The target is a gamma-butyrobetaine hydroxylase-like N-terminal domain-containing protein from Planctopirus.

Target sequence: MPTDAPEIIRAHRETGLFELKWPGESELFVRFFDVRCGCSCAVCVDEFTGELLLDPAKIPAEIAPAGLDLVGQYAIRIRWNDGHNTGLYTWERLQQLAHADR

Starting minibinder: HRRLLGLPSDIIEYRRASENVEFEVQIEVRANSEEEARELFEEYEGVSPEEFAELFREEGLRVGVEAEYDVYLEVDEDGNPYLVFEARVPRRQ

Folding the sequences together gives this model.
């Protein structure tokens, strides 16, 4: 079955971290920067080759969510303050990003 | 409302609270003093769901008027006052 939604999604704008908590797990922290760079939309990742099209050097140091939208029961859309708003993150993807940066 | 826009709002929280609530969203706002925190609390204590929904929308959160809204005064570990604006969104049947 797909990964469940976390119990907590908290954006710590002061420190630039998402705080994420899935049931039965410890809290996870992941940088806004790393979540932004982990976007898998067609602008950021080539759908055929998997090549990263996003250039991390172009991501502002002050990257932060400008808006958050729940999508169905399976994902969150993050609208970024750099104007990038095609970032859909499934709960599984978000969890992978949070674990990779530990 | 307008005073809230002039203060740092550092934390936005989404979570799934229970079987009857689809999610809960919180906005934490740091006040400059206990007096300011009390003033803001009193200002927002009785506002309408429409006014709260607009507040959340200005913070980038699309929460409807059917949510259950609340405001709380809190004190952090260091004794600094802050407000918590909360929206509890019911599960659709």
């Amino acid at each position: 079955m797909p990964t469940d939604a976390p119990e907590i999604i908290r954006a710590h704008r002061e420190t630039g971290l998402f705080e994420l908590k899935w049931p039965g797990e410890s809290e996870l922290f992941v940088r806004f920067f790393d979540v932004r760079c982990g976007c898998s939309c067609a602008v950021c990742v080539d759908e055929f080759t998997g090549e990263l099209l996003l250039d991390p050097a172009k991501i502002p140091a002050e990257i932060a969510p400008a808006g958050l939208d729940l999508v169905g029961q399976y994902a969150i859309r993050i609208r970024w303050n750099d104007g990038h708003n095609t970032g859909l993150y499934t709960w599984e993807r978000l969890q992978q990003l949070a674990h990779a940066d530990r | 409302h307008r005073r809230l826009l002039g203060l740092p709002s550092d934390i936005i929280e989404y979570r799934r609270a229970s079987e009857n609530v689809e999610f809960e969203v919180q906005i934490e706002v740091r006040a400059n003093s206990e007096e300011e925190a009390r003033e803001l609390f009193e200002e927002y204590e009785g506002v309408s769901p429409e006014e709260f929904a607009e507040l959340f929308r200005e913070e980038g959160l699309r929460v409807g008027v059917e949510a259950e809204y609340d405001v709380y005064l809190e004190v952090d570990e260091d004794g600094n006052p802050y407000l918590v604006f909360e929206a509890r969104v019911p599960r659709r049947q």

Every structure and outcome here is computed, and nothing is measured in a laboratory.

What does I12L, in the binder's first strand, do to the starting design?

Prediction: It scores below the start. Isoleucine only grazes target I9 and R10, and leucine adds equally faint contacts with target A11 and L68. These do not explain the drop, though β-branched isoleucine may suit a strand better.

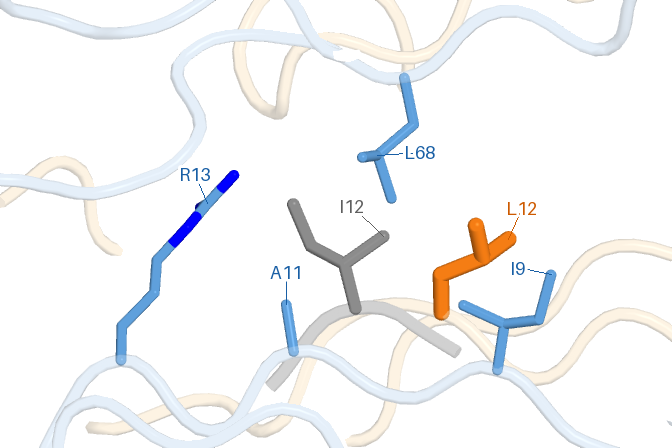
Binder I12L, old side chain gray and new orange, with target I9, A11, R13 and L68 in blue. Throughout, dashed lines are the polar contacts of just the one model drawn; the text goes by what most predictions agree on, which may be fewer bonds.

How does I12K fare at the same position?

Prediction: Lysine is predicted to weaken binding greatly. The light contacts with target I9 and R10 give way to a complex that cannot be modelled reliably. Like leucine, lysine lacks β-branching, and its charge may be an added burden near hydrophobic target L68.

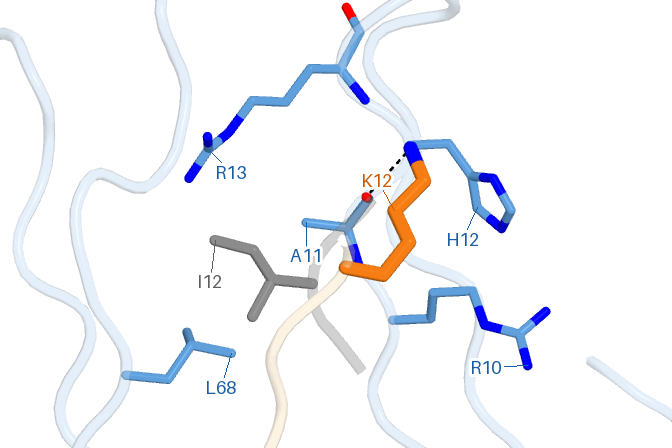
Binder I12K with target R10, A11, H12, R13 and L68.

What follows from combining first-strand R16M, second-strand Q26T and E28Q, and loop substitution L61F?

Prediction: The combination scores far below the start. Originally, binder E28 forms a salt bridge with target R10, binder L61 brushes target L68, and the other two make no steady contact. The variant's placement is uncertain, and no single substitution can be blamed.

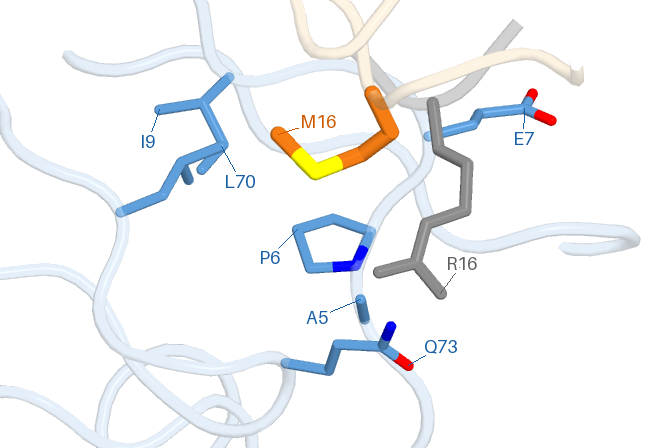
Binder R16M with target A5, P6, E7, I9, L70 and Q73.

What about D10F, E13D and R15L in the first strand, with F23V in the second?

Prediction: This is a far poorer predicted binder, with no dependable pose. The original first-strand residues only skim the target, whereas binder F23 rests against target L70. Valine may be too short to replace that ring, but its effect is not isolated.

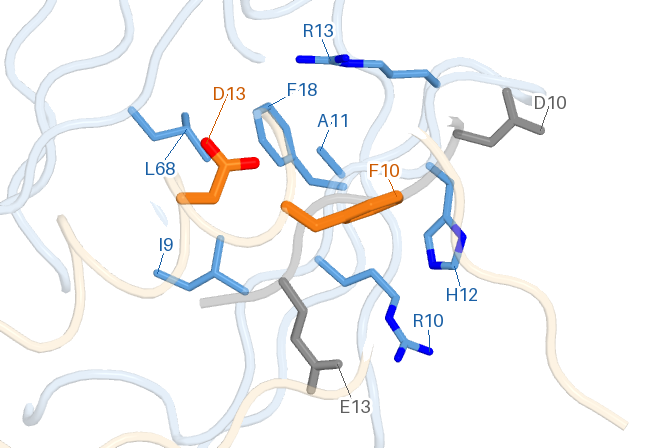
Binder D10F and E13D, overlaid on the earlier pose, with target I9, R10, A11, H12, R13, F18 and L68.

How does loop substitution S9E fare alongside first-strand I12S, E13L and R16Y?

Prediction: The calculation strongly disfavors the set. Beforehand, binder S9 grazes target R13, binder I12 and E13 lie lightly against target I9 and R10, and binder R16 has no steady partner. The new complex is too uncertain to reveal a cause.

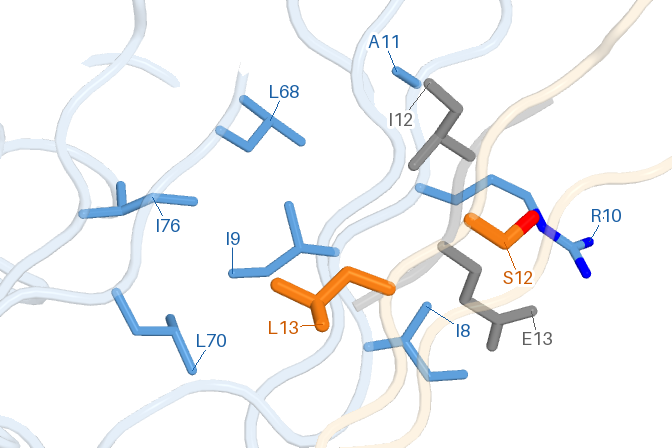
Binder E13L and I12S, overlaid on the earlier pose, with target I8, I9, R10, A11, L68, L70 and I76.

What happens with L61W alone in the binder's loop?

Prediction: The variant is predicted to bind far worse. Leucine makes only slight contact with target L68, and with tryptophan the binder cannot be placed confidently. The loop may lack room for a large ring.

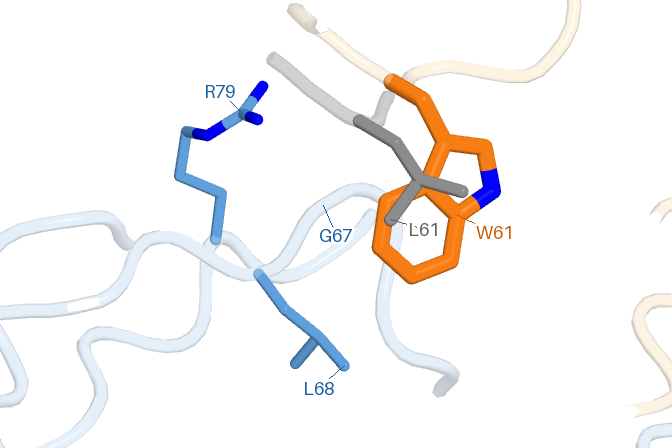
Binder L61W with target G67, L68 and R79.

What does first-strand D10F do on its own?

Prediction: It scores far below the start. Aspartate lightly touches target residues A11 through E14, while phenylalanine yields no trustworthy pose. A hydrophobic ring probably suits this largely polar stretch poorly.

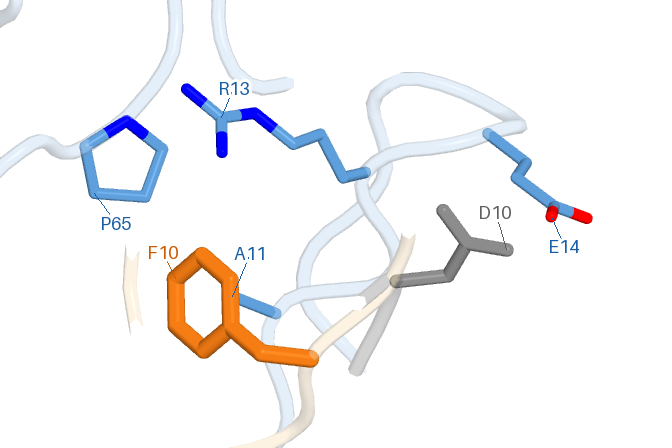
Binder D10F with target A11, R13, E14 and P65.

And second-strand E28Q on its own?

Prediction: Predicted binding is essentially unchanged, and the start remains the running best. Neutral glutamine loses the salt bridge to target R10 and finds no other steady contact, suggesting that this charge pair contributes little.

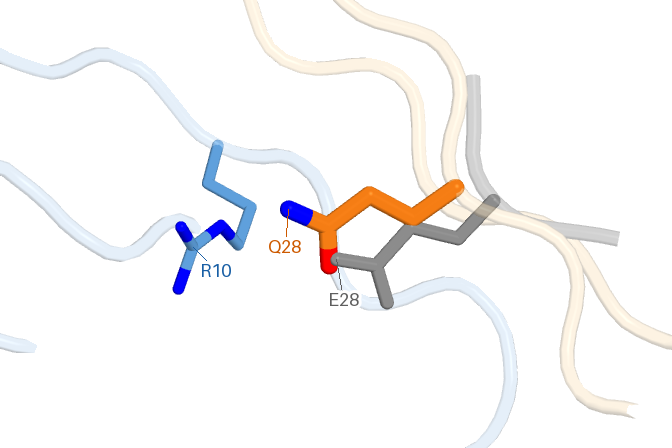
Binder E28Q with target R10.

What comes of Y14F and F23W in the two strands, E59L in the second helix and L61V in the following loop?

Prediction: Together they are predicted to strengthen binding greatly, and all four enter the running best. Binder Y14 only skims the target, but F14 forms a backbone hydrogen bond with target I9 and nestles against target I9, L68 and L70. Binder W23 extends the old contact with target L70 to target A5 and W91. Binder L59 gives up the salt bridge to target R13, and binder V61 stays peripheral.

Elsewhere, binder I12 and R16 settle against target L68 and A5, respectively, while binder E28 loses its salt bridge and binder R15 nears the like-charged target R10. Better hydrophobic burial plausibly outweighs these electrostatic costs, though this round cannot apportion credit.

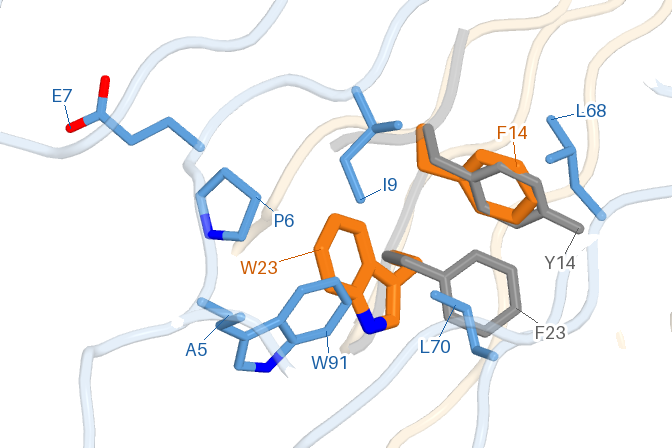
Binder Y14F and F23W with target A5, P6, E7, I9, L68, L70 and W91.

How does this running best respond to D10N, I11H and R30K in the strands, plus G60Q in the loop?

Prediction: The result is a much poorer predicted binder, without a reliable pose. In the running best, binder D10 and G60 make backbone hydrogen bonds with target R13 and L68, respectively. Binder I11 leans on target R10 and H12, and binder R30 has no steady partner. Disturbing any of the three contacting positions could be responsible.

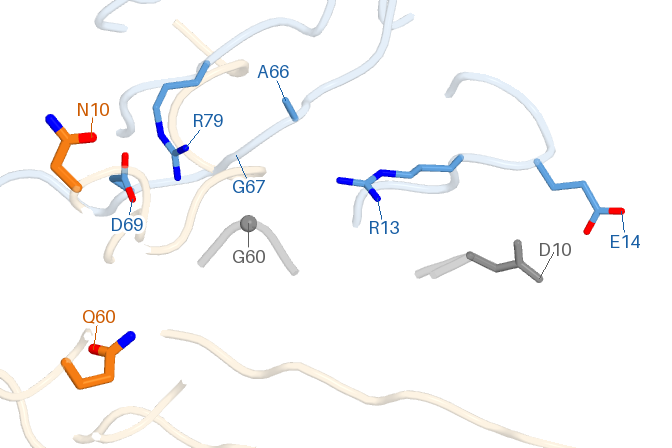
Binder D10N and G60Q, overlaid on the earlier pose, with target R13, E14, A66, G67, D69 and R79.

What if strand substitutions D10I and E22Q accompany loop substitutions G60M and R62T?

Prediction: The variant scores far below the running best. Binder I10 loses the backbone bond to target R13, binder I11 slips off target H12, and position 22 remains marginal. Binder M60 gains packing against target R13 and A66 and keeps the bond to target L68, but loses that to target R79. Binder T62 trades a salt bridge with target D69 for hydrogen bonds to target D69 and L68. The gains apparently fail to repay the losses.

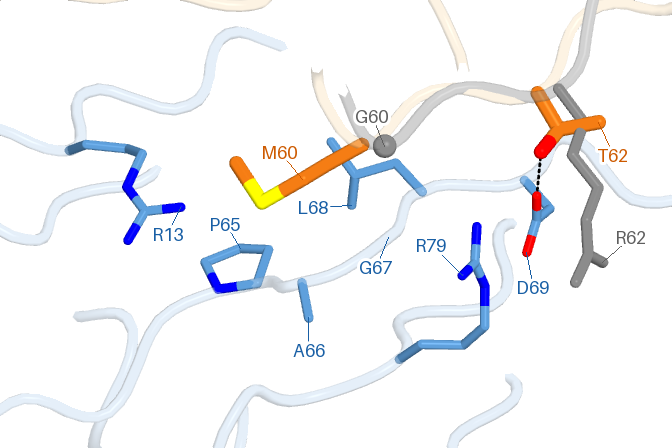
Binder G60M and R62T with target R13, P65, A66, G67, L68, D69 and R79.

What is the effect of second-strand W23Y?

Prediction: Tyrosine is strongly disfavored by the calculation. Tryptophan spans target A5, L70 and W91, whereas tyrosine reaches only L70, so the smaller, hydroxyl-bearing ring probably covers this hydrophobic patch less well. Binder E28 regains its salt bridge to target R10 without rescuing the design.

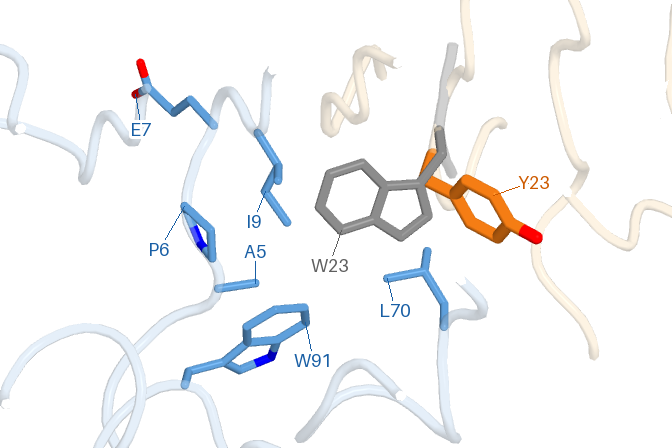
Binder W23Y with target A5, P6, E7, I9, L70 and W91.

What does S9Y do in the loop before the first strand?

Prediction: It is predicted to bind better and joins the running best. Serine offers a hydrogen bond to target R13. Tyrosine lies against that arginine, has a backbone hydrogen bond with it, and also bonds to the backbone of target P65. Binder P8 now meets target R13 too. A long ring with a polar tip seems to supply both surface and reach.

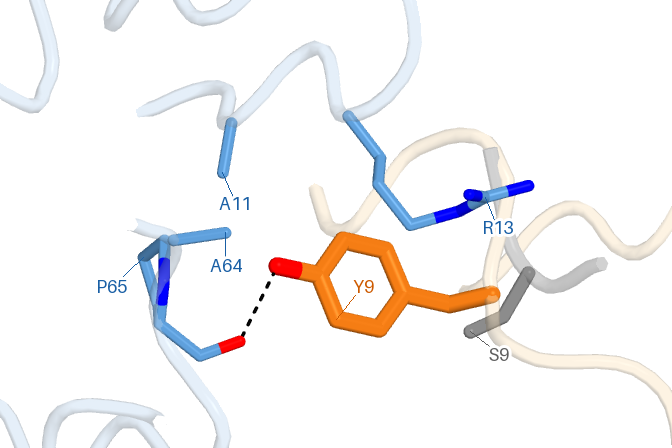
Binder S9Y with target A11, R13, A64 and P65.

What happens when F14Y returns a hydroxyl to the first strand?

Prediction: The reversal is predicted to weaken binding sharply. The ring leaves target I9, L68 and L70 for target I8, and the backbone bond to target I9 disappears. Contacts also rearrange around binder residues 8 to 11. The hydroxyl is probably costly to bury among aliphatic side chains, which supports a role for Y14F in the earlier gain.

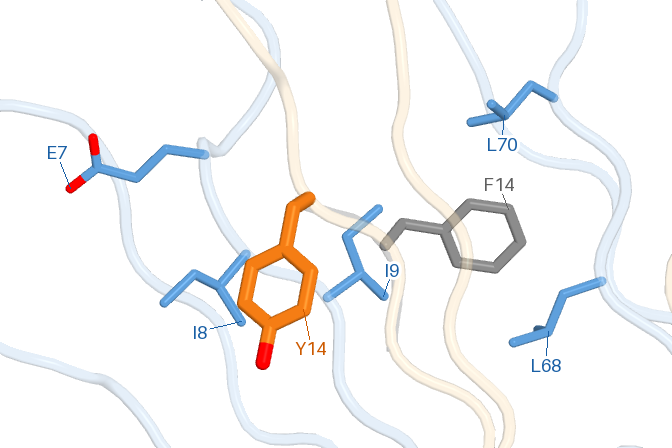
Binder F14Y with target E7, I8, I9, L68 and L70.

How do first-strand I12E, R15K and R16E fare with helix substitution L59E?

Prediction: They score far below the running best, leaving the binder's position unresolved. Beforehand, binder I12 touches target L68, binder R15 rests on target I8, binder R16 lies against target A5 and E7, and binder L59 merely grazes target A66. Glutamates beside hydrophobic L68 and acidic E7 on the target are plausible liabilities, though neither is tested alone.

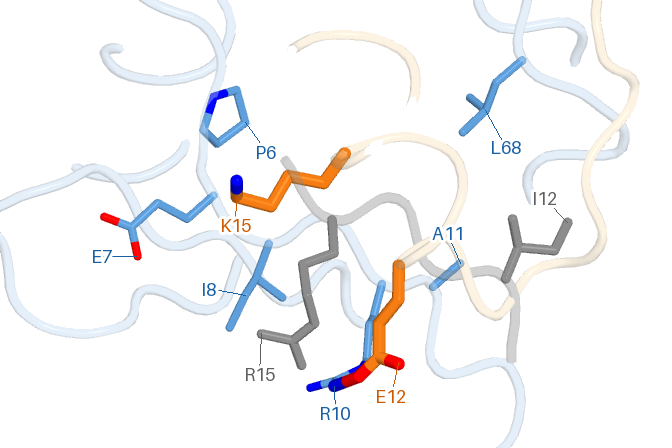
Binder R15K and I12E with target P6, E7, I8, R10, A11 and L68.

What does first-strand E13F change?

Prediction: It scores about level with the running best and is not kept. Glutamate forms a salt bridge with target R10. With phenylalanine the pose shifts, and the new ring takes up the contacts with target I9, L68 and L70 previously made by binder F14. Binder D10 now pairs with target R10, while binder Y9 loses its bond to target P65. These exchanges may roughly cancel.

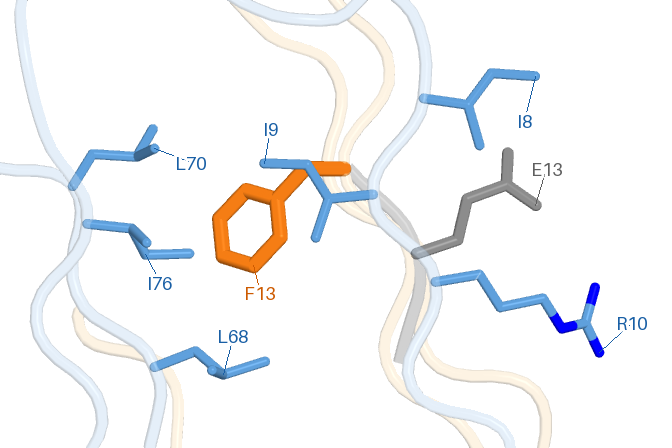
Binder E13F with target I8, I9, R10, L68, L70 and I76.

The overall best design carries S9Y, Y14F, F23W, E59L and L61V. It is a far better predicted binder than the start, with a confidently modelled interface.

Final sequence: HRRLLGLPYDIIEFRRASENVEWEVQIEVRANSEEEARELFEEYEGVSPEEFAELFRELGVRVGVEAEYDVYLEVDEDGNPYLVFEARVPRRQ

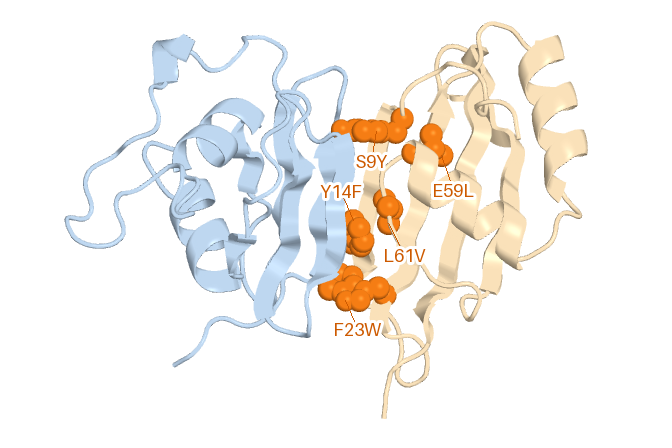
The final complex, target pale blue and binder pale orange, with side chains that differ from the start as orange spheres.

The predictions favor a binder strand whose residues 10, 12, 14 and 16 make backbone hydrogen bonds with target R13, A11, I9 and E7. They favor covering the target's hydrophobic I9, L68 and L70 with isoleucine at binder position 12, phenylalanine at 14 and tryptophan at 23. Tyrosine suits binder position 9, beside target R13 and P65, and the best design retains G60, bonded through its backbone to target L68 and R79.

The salt bridges from binder E28 and E59 appear dispensable. The calculations argue against tyrosine at binder positions 14 and 23 and, as tested in the starting design, against leucine or lysine at 12, phenylalanine at 10 and tryptophan at 61.